The starting design is a nanobody of 116 residues, set against a largely helical surface of arsenate reductase from Spirochaetota. Every structure and outcome described here is a computational prediction, and none has been tested in the laboratory.

Target sequence: MIQIIGTKSCAQTRAAIRFLKERRADYQFVDLKERSLSKGELENIFSRIAPEECIDKDGRTYAKLGLEYKVYDAAEELDGNNLLFRTPILRSRGRVAIGYDEAFLKGEL

Starting design: QVQLVESGGGLVQPGGRLRLSCAASGFSFKFYTMQWYRQSPGTERELVAAITMLLGDTDYGDSVKGRFTISRDNAKTTVYLEMNSLKPEDTATYYCSAGRPGSEYWGRGTQVTVSS

Residues are numbered sequentially along each chain, without an antibody numbering scheme. In the binder's CDR1, Ser28 hydrogen-bonds to target Glu76, Lys30 forms a salt bridge with Asp79, and Phe31 rests against Leu42, Phe46, Ala75 and Asp79. In CDR2, Thr52, Leu54 and Leu55 gather around target Glu43, with the like charge of binder Asp57 nearby. In CDR3, Arg100 touches target Pro51 and pairs with Asp73, while Pro101 lies along the target from Ser47 to Ala50.

The first design carries Leu54Tyr in CDR2 and scores about level with the start. The tyrosine keeps the leucine's contacts with target Lys39 and Glu43, including the backbone hydrogen bond to Glu43, and also reaches Leu42. Elsewhere, binder Arg100 gains a salt bridge with target Glu52, but Lys30 loses its own with Asp79, and Phe31 leaves Leu42. The ring appears to fit, with gains and losses cancelling, and the start remains the running best.

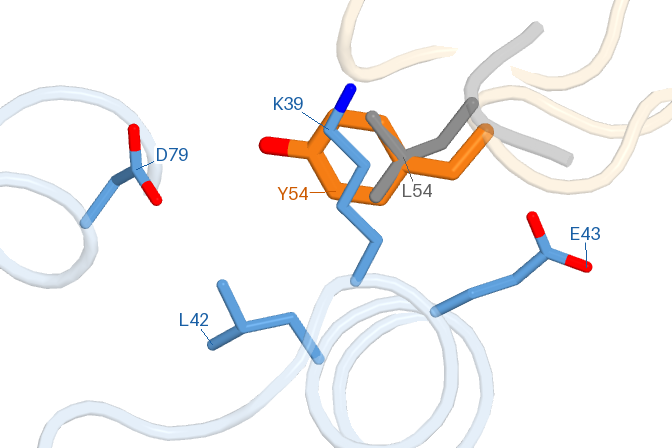
Leu54Tyr beside target Lys39, Leu42, Glu43 and Asp79, with the old side chain gray, the new one orange and the target's residues blue. Each close-up shows one of several predicted models, with close polar atoms joined by dashes; a bond that most other predictions lack is treated as absent in the text.

Arg100Val, in CDR3, gives a large predicted loss. The arginine lies against target Pro51 and forms a salt bridge with Asp73, whereas the valine design cannot be placed reliably on the target. A short, uncharged side chain probably lacks both the reach and the charge that this acidic edge favors.

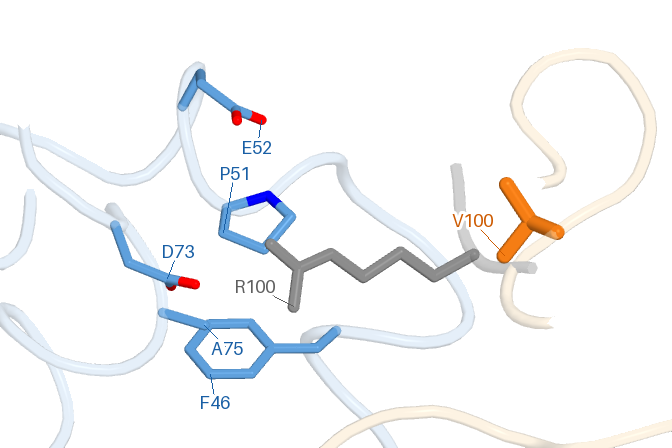
Arg100Val, laid onto the earlier design's pose, near target Phe46, Pro51, Glu52, Asp73 and Ala75.

Thr52Asn is predicted to diminish binding sharply. The threonine both touches target Glu43 and hydrogen-bonds to it, and with asparagine the docking becomes uncertain. An amide can also donate a hydrogen bond, but it does so farther from the backbone, so the geometry of the threonine hydroxyl may be what matters.

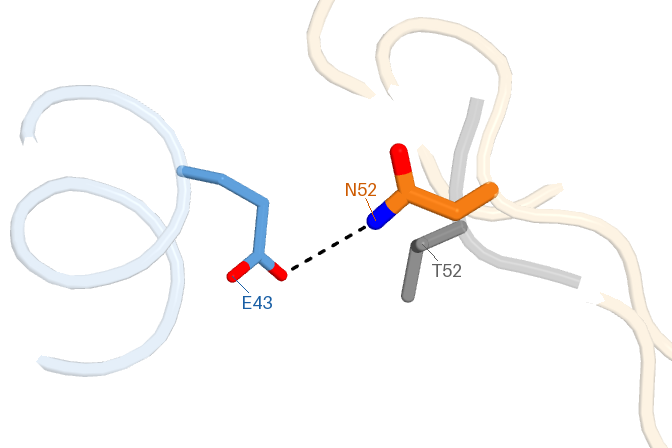
Thr52Asn next to target Glu43.

With Leu55Asn, the design scores far below the running best. The leucine covers target Lys39, Gly40 and Glu43, and its backbone hydrogen-bonds to Glu43. No dependable arrangement emerges for the mutant. Asparagine is similar in size but polar, and it plausibly offers too little hydrocarbon to lay over the helix surface exposed at the glycine.

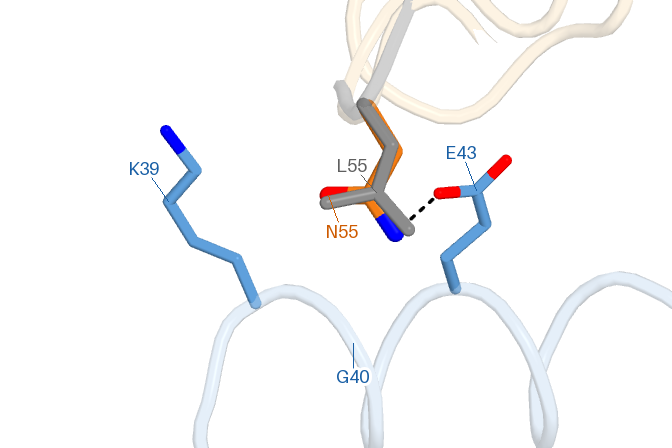
Leu55Asn with target Lys39, Gly40 and Glu43.

Lys30Arg, in CDR1, brings a predicted gain. Where the lysine pairs only with target Asp79, the arginine forms salt bridges with both Glu76 and Asp79, and binder Arg100 also picks up Glu52. The broad guanidinium group seems well suited to spanning acidic side chains a helical turn apart. This design becomes the running best, and Arg30 is carried forward.

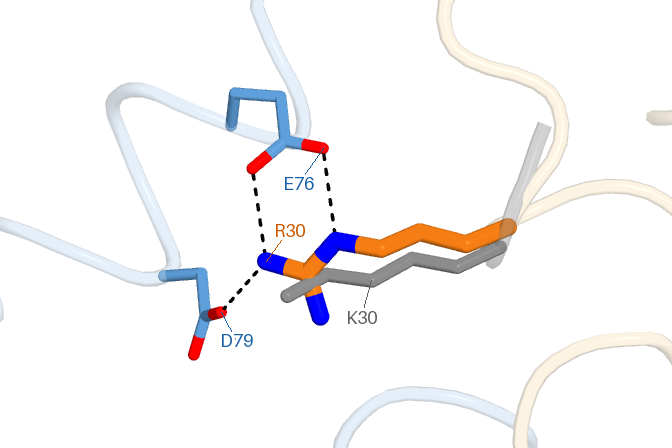
Lys30Arg with target Glu76 and Asp79.

Ser28Ala, in the same loop, produces a predicted loss. The alanine still touches target Glu76 and also meets Asp73, but it cannot make the serine's hydrogen bond to Glu76. A methyl group is probably a poorer neighbor for these carboxylates than a hydroxyl, and the serine stays.

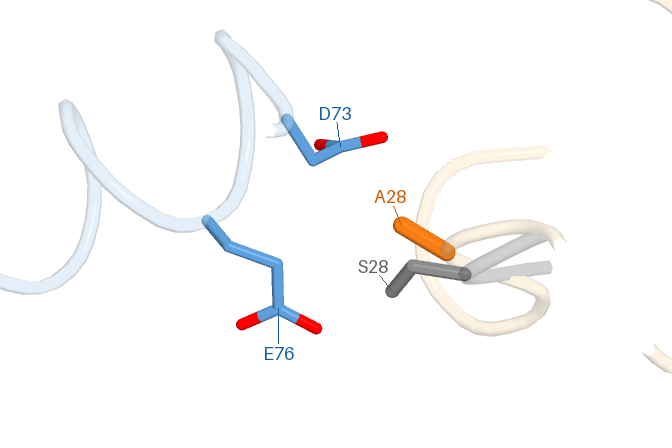
Ser28Ala beside target Asp73 and Glu76.

The Arg100Tyr design scores below the running best. Its ring keeps the contact with target Pro51 and adds Phe46 and Ala50, but the arginine's salt bridge with Glu52 is gone. In CDR1, binder Ser28 and Phe31 also lose touch with target Glu76. The added nonpolar contact apparently does not make up for the missing charge and the loosening elsewhere.

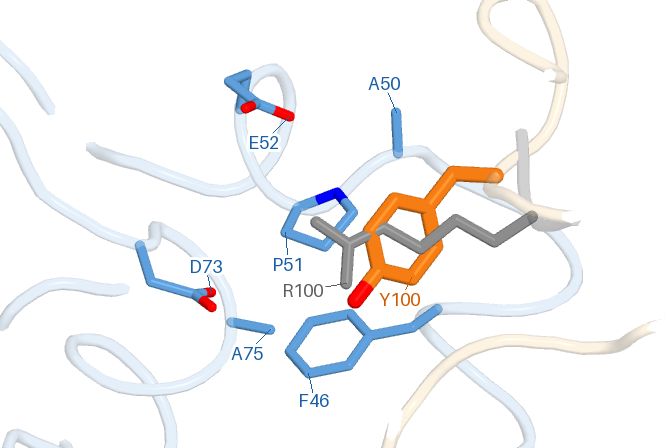
Arg100Tyr among target Phe46, Ala50, Pro51, Glu52, Asp73 and Ala75.

At the neighboring position, Pro101Val is predicted to diminish binding. Valine meets the same target residues as proline: Ser47, Arg48, Ile49 and Ala50. The differences appear in CDR2, where binder Leu54 loses its contact and backbone hydrogen bond with target Glu43, and Leu55 lifts from Gly40. The local contacts do not explain the result, though proline's rigid backbone may help set the angle at which the whole binder sits.

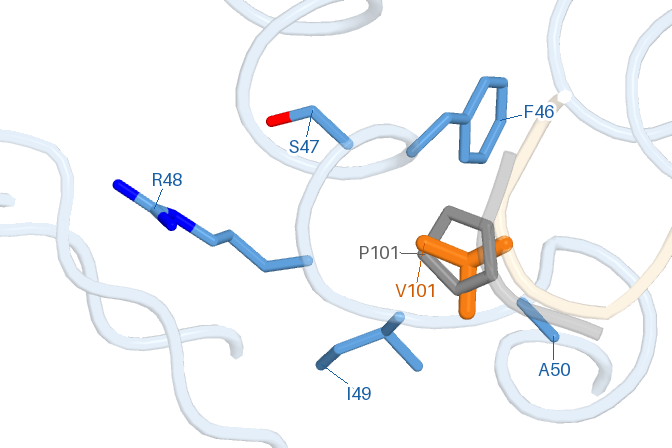
Pro101Val against target Phe46, Ser47, Arg48, Ile49 and Ala50.

Arg100His leads to a large predicted loss. The arginine's contact with target Pro51 and its salt bridge with Glu52 give way to a complex whose arrangement is in doubt. Histidine is shorter and mostly uncharged at neutral pH. Taken with valine and tyrosine, it suggests that this position needs a long cation, and that a large ring is only a partial substitute.

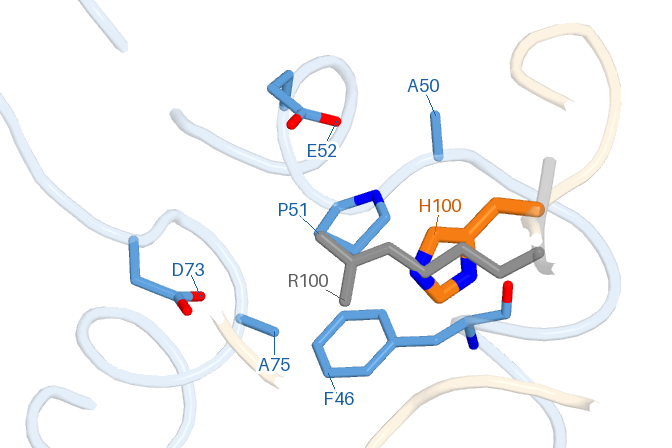
Arg100His near target Phe46, Ala50, Pro51, Glu52, Asp73 and Ala75.

Leu55Arg, in CDR2, is predicted to boost binding. The arginine retains the leucine's contacts with target Lys39, Gly40 and Glu43, along with the backbone hydrogen bond. Nearby, binder Met53 now touches target Glu43 and Phe46, and Leu54 reaches Leu42 while giving up its backbone bond to Glu43. The new arginine forms no salt bridge, so the gain may come from this resettling of the loop, with the long aliphatic stem standing in for leucine. The design, with Arg30 and Arg55, becomes the running best.

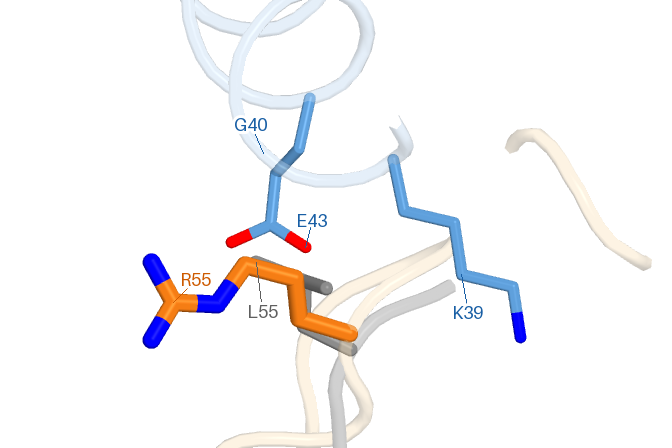
Leu55Arg over target Lys39, Gly40 and Glu43.

Changing that residue again, Arg55Tyr scores far below the running best. The arginine lies across target Lys39, Gly40 and Glu43, but the tyrosine design finds no well-defined position. Since leucine and arginine both fit and asparagine does not, the site seems to prefer a flexible aliphatic stretch, which a rigid ring cannot supply.

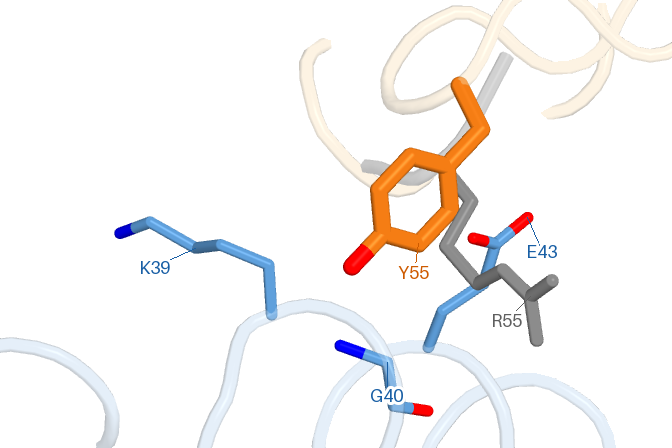
Arg55Tyr with target Lys39, Gly40 and Glu43.

A large predicted loss follows Asp57Pro. The aspartate's only involvement with the target is its closeness to the like charge of Glu43, yet the mutant has no trustworthy placement. Those contacts do not account for the outcome. Proline removes a backbone NH and restricts the chain, which may distort CDR2 enough to outweigh any relief from repulsion.

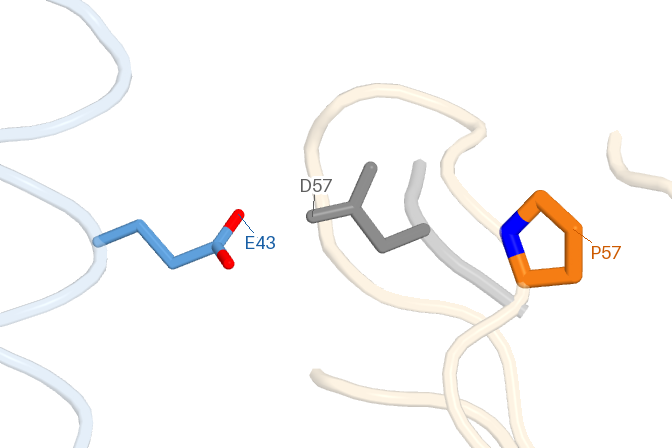
Asp57Pro, laid onto the earlier design's pose, near target Glu43.

Phe31Tyr, in CDR1, leaves predicted binding about unchanged. The ring still meets target Ala75, Glu76 and Asp79 and adds a hydrogen bond to Asp79, but it no longer touches Phe46. Binder Arg30 meanwhile loses its salt bridge with target Glu76 and comes close to the like charge of Lys39. The new bond appears to be offset by these costs, and the running best keeps Phe31.

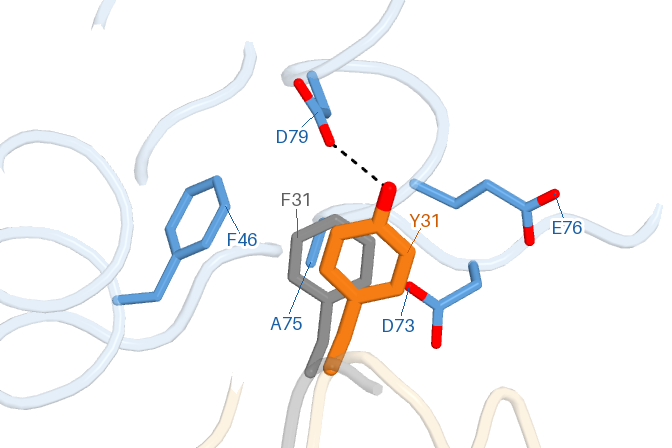
Phe31Tyr among target Phe46, Asp73, Ala75, Glu76 and Asp79.

Phe31Leu is predicted to diminish binding greatly. The phenylalanine sits against target Phe46, Ala75, Glu76 and Asp79, while the leucine design does not dock convincingly. Leucine is also hydrophobic, so the size and flat face of the ring are probably what this site requires.

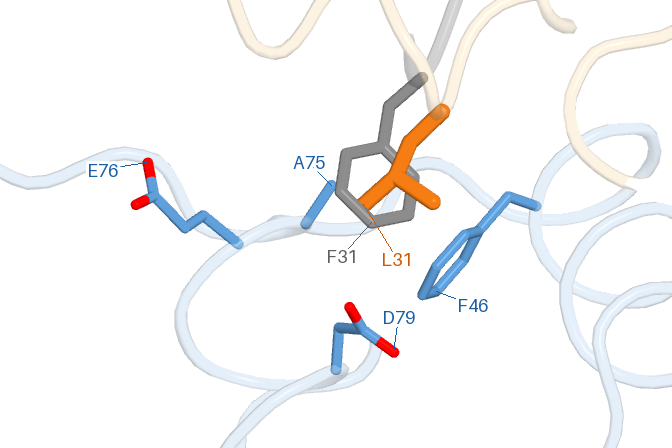
Phe31Leu with target Phe46, Ala75, Glu76 and Asp79.

The Phe31Val design likewise scores far below the running best, and its position on the target is unresolved. Valine is smaller still and is unlikely to span the gap that phenylalanine fills between target Phe46 and the helix bearing Ala75 and Asp79. Of the residues tried here, only the aromatic ones preserve the predicted interface.

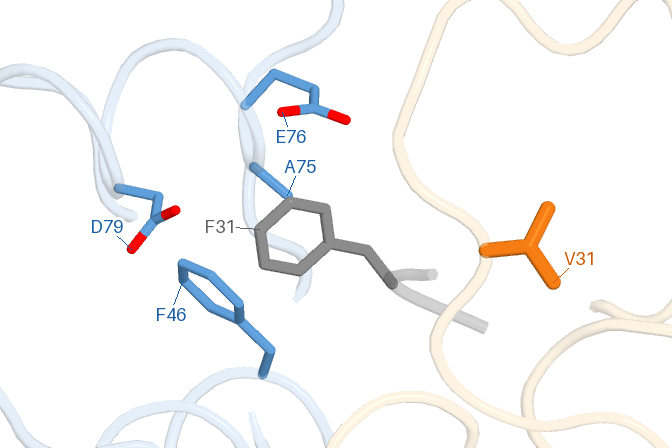
Phe31Val, laid onto the earlier design's pose, near target Phe46, Ala75, Glu76 and Asp79.

Leu54Val, in CDR2, gives a large predicted loss. The leucine touches target Lys39, Leu42 and Glu43, and shortening it leaves the binder without a clear footing. Because tyrosine was tolerated here in the starting design, the likely problem is valine's short reach or its branching next to the backbone.

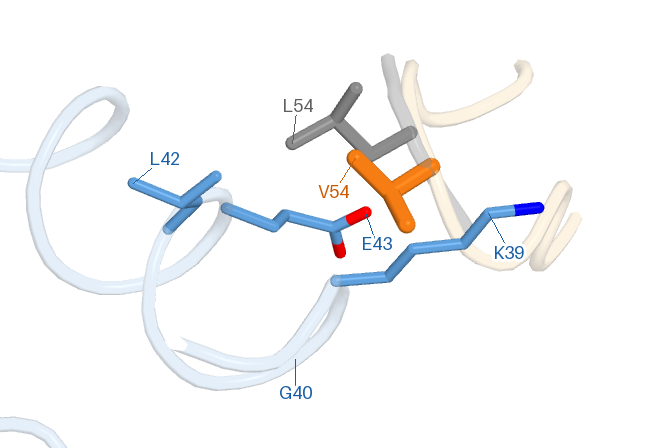
Leu54Val, laid onto the earlier design's pose, near target Lys39, Gly40, Leu42 and Glu43.

The best design overall carries Lys30Arg and Leu55Arg. It scores far above the start, and its interface is predicted with confidence.

Final design: QVQLVESGGGLVQPGGRLRLSCAASGFSFRFYTMQWYRQSPGTERELVAAITMLRGDTDYGDSVKGRFTISRDNAKTTVYLEMNSLKPEDTATYYCSAGRPGSEYWGRGTQVTVSS

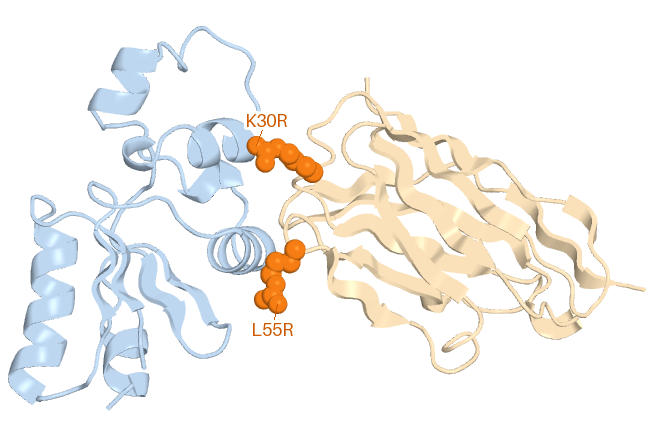
The final complex, with the target pale blue, the binder pale orange and the side chains that differ from the start as orange spheres.

Against this target, the predictions favor long cations at the acidic edges of the site and well-fitted side chains between them. Binder Arg30 spans target Glu76 and Asp79, and binder Arg100 pairs with Glu52 and Asp73. Binder position 31 needs an aromatic ring beside target Phe46 and Ala75. Serine is preferred to alanine at position 28, although its hydrogen bond is absent from the final model.

Around target Glu43, the predictions favor threonine at binder position 52, a side chain with at least leucine's reach at 54, and a flexible aliphatic stem at 55, best supplied by arginine. Proline at 101 suits the target's Ser47 to Ala50 stretch better than valine does. The changes to avoid are shrinking positions 31 or 54, removing the charge at 100, placing asparagine at 52 or 55 or tyrosine at 55, and introducing proline at 57.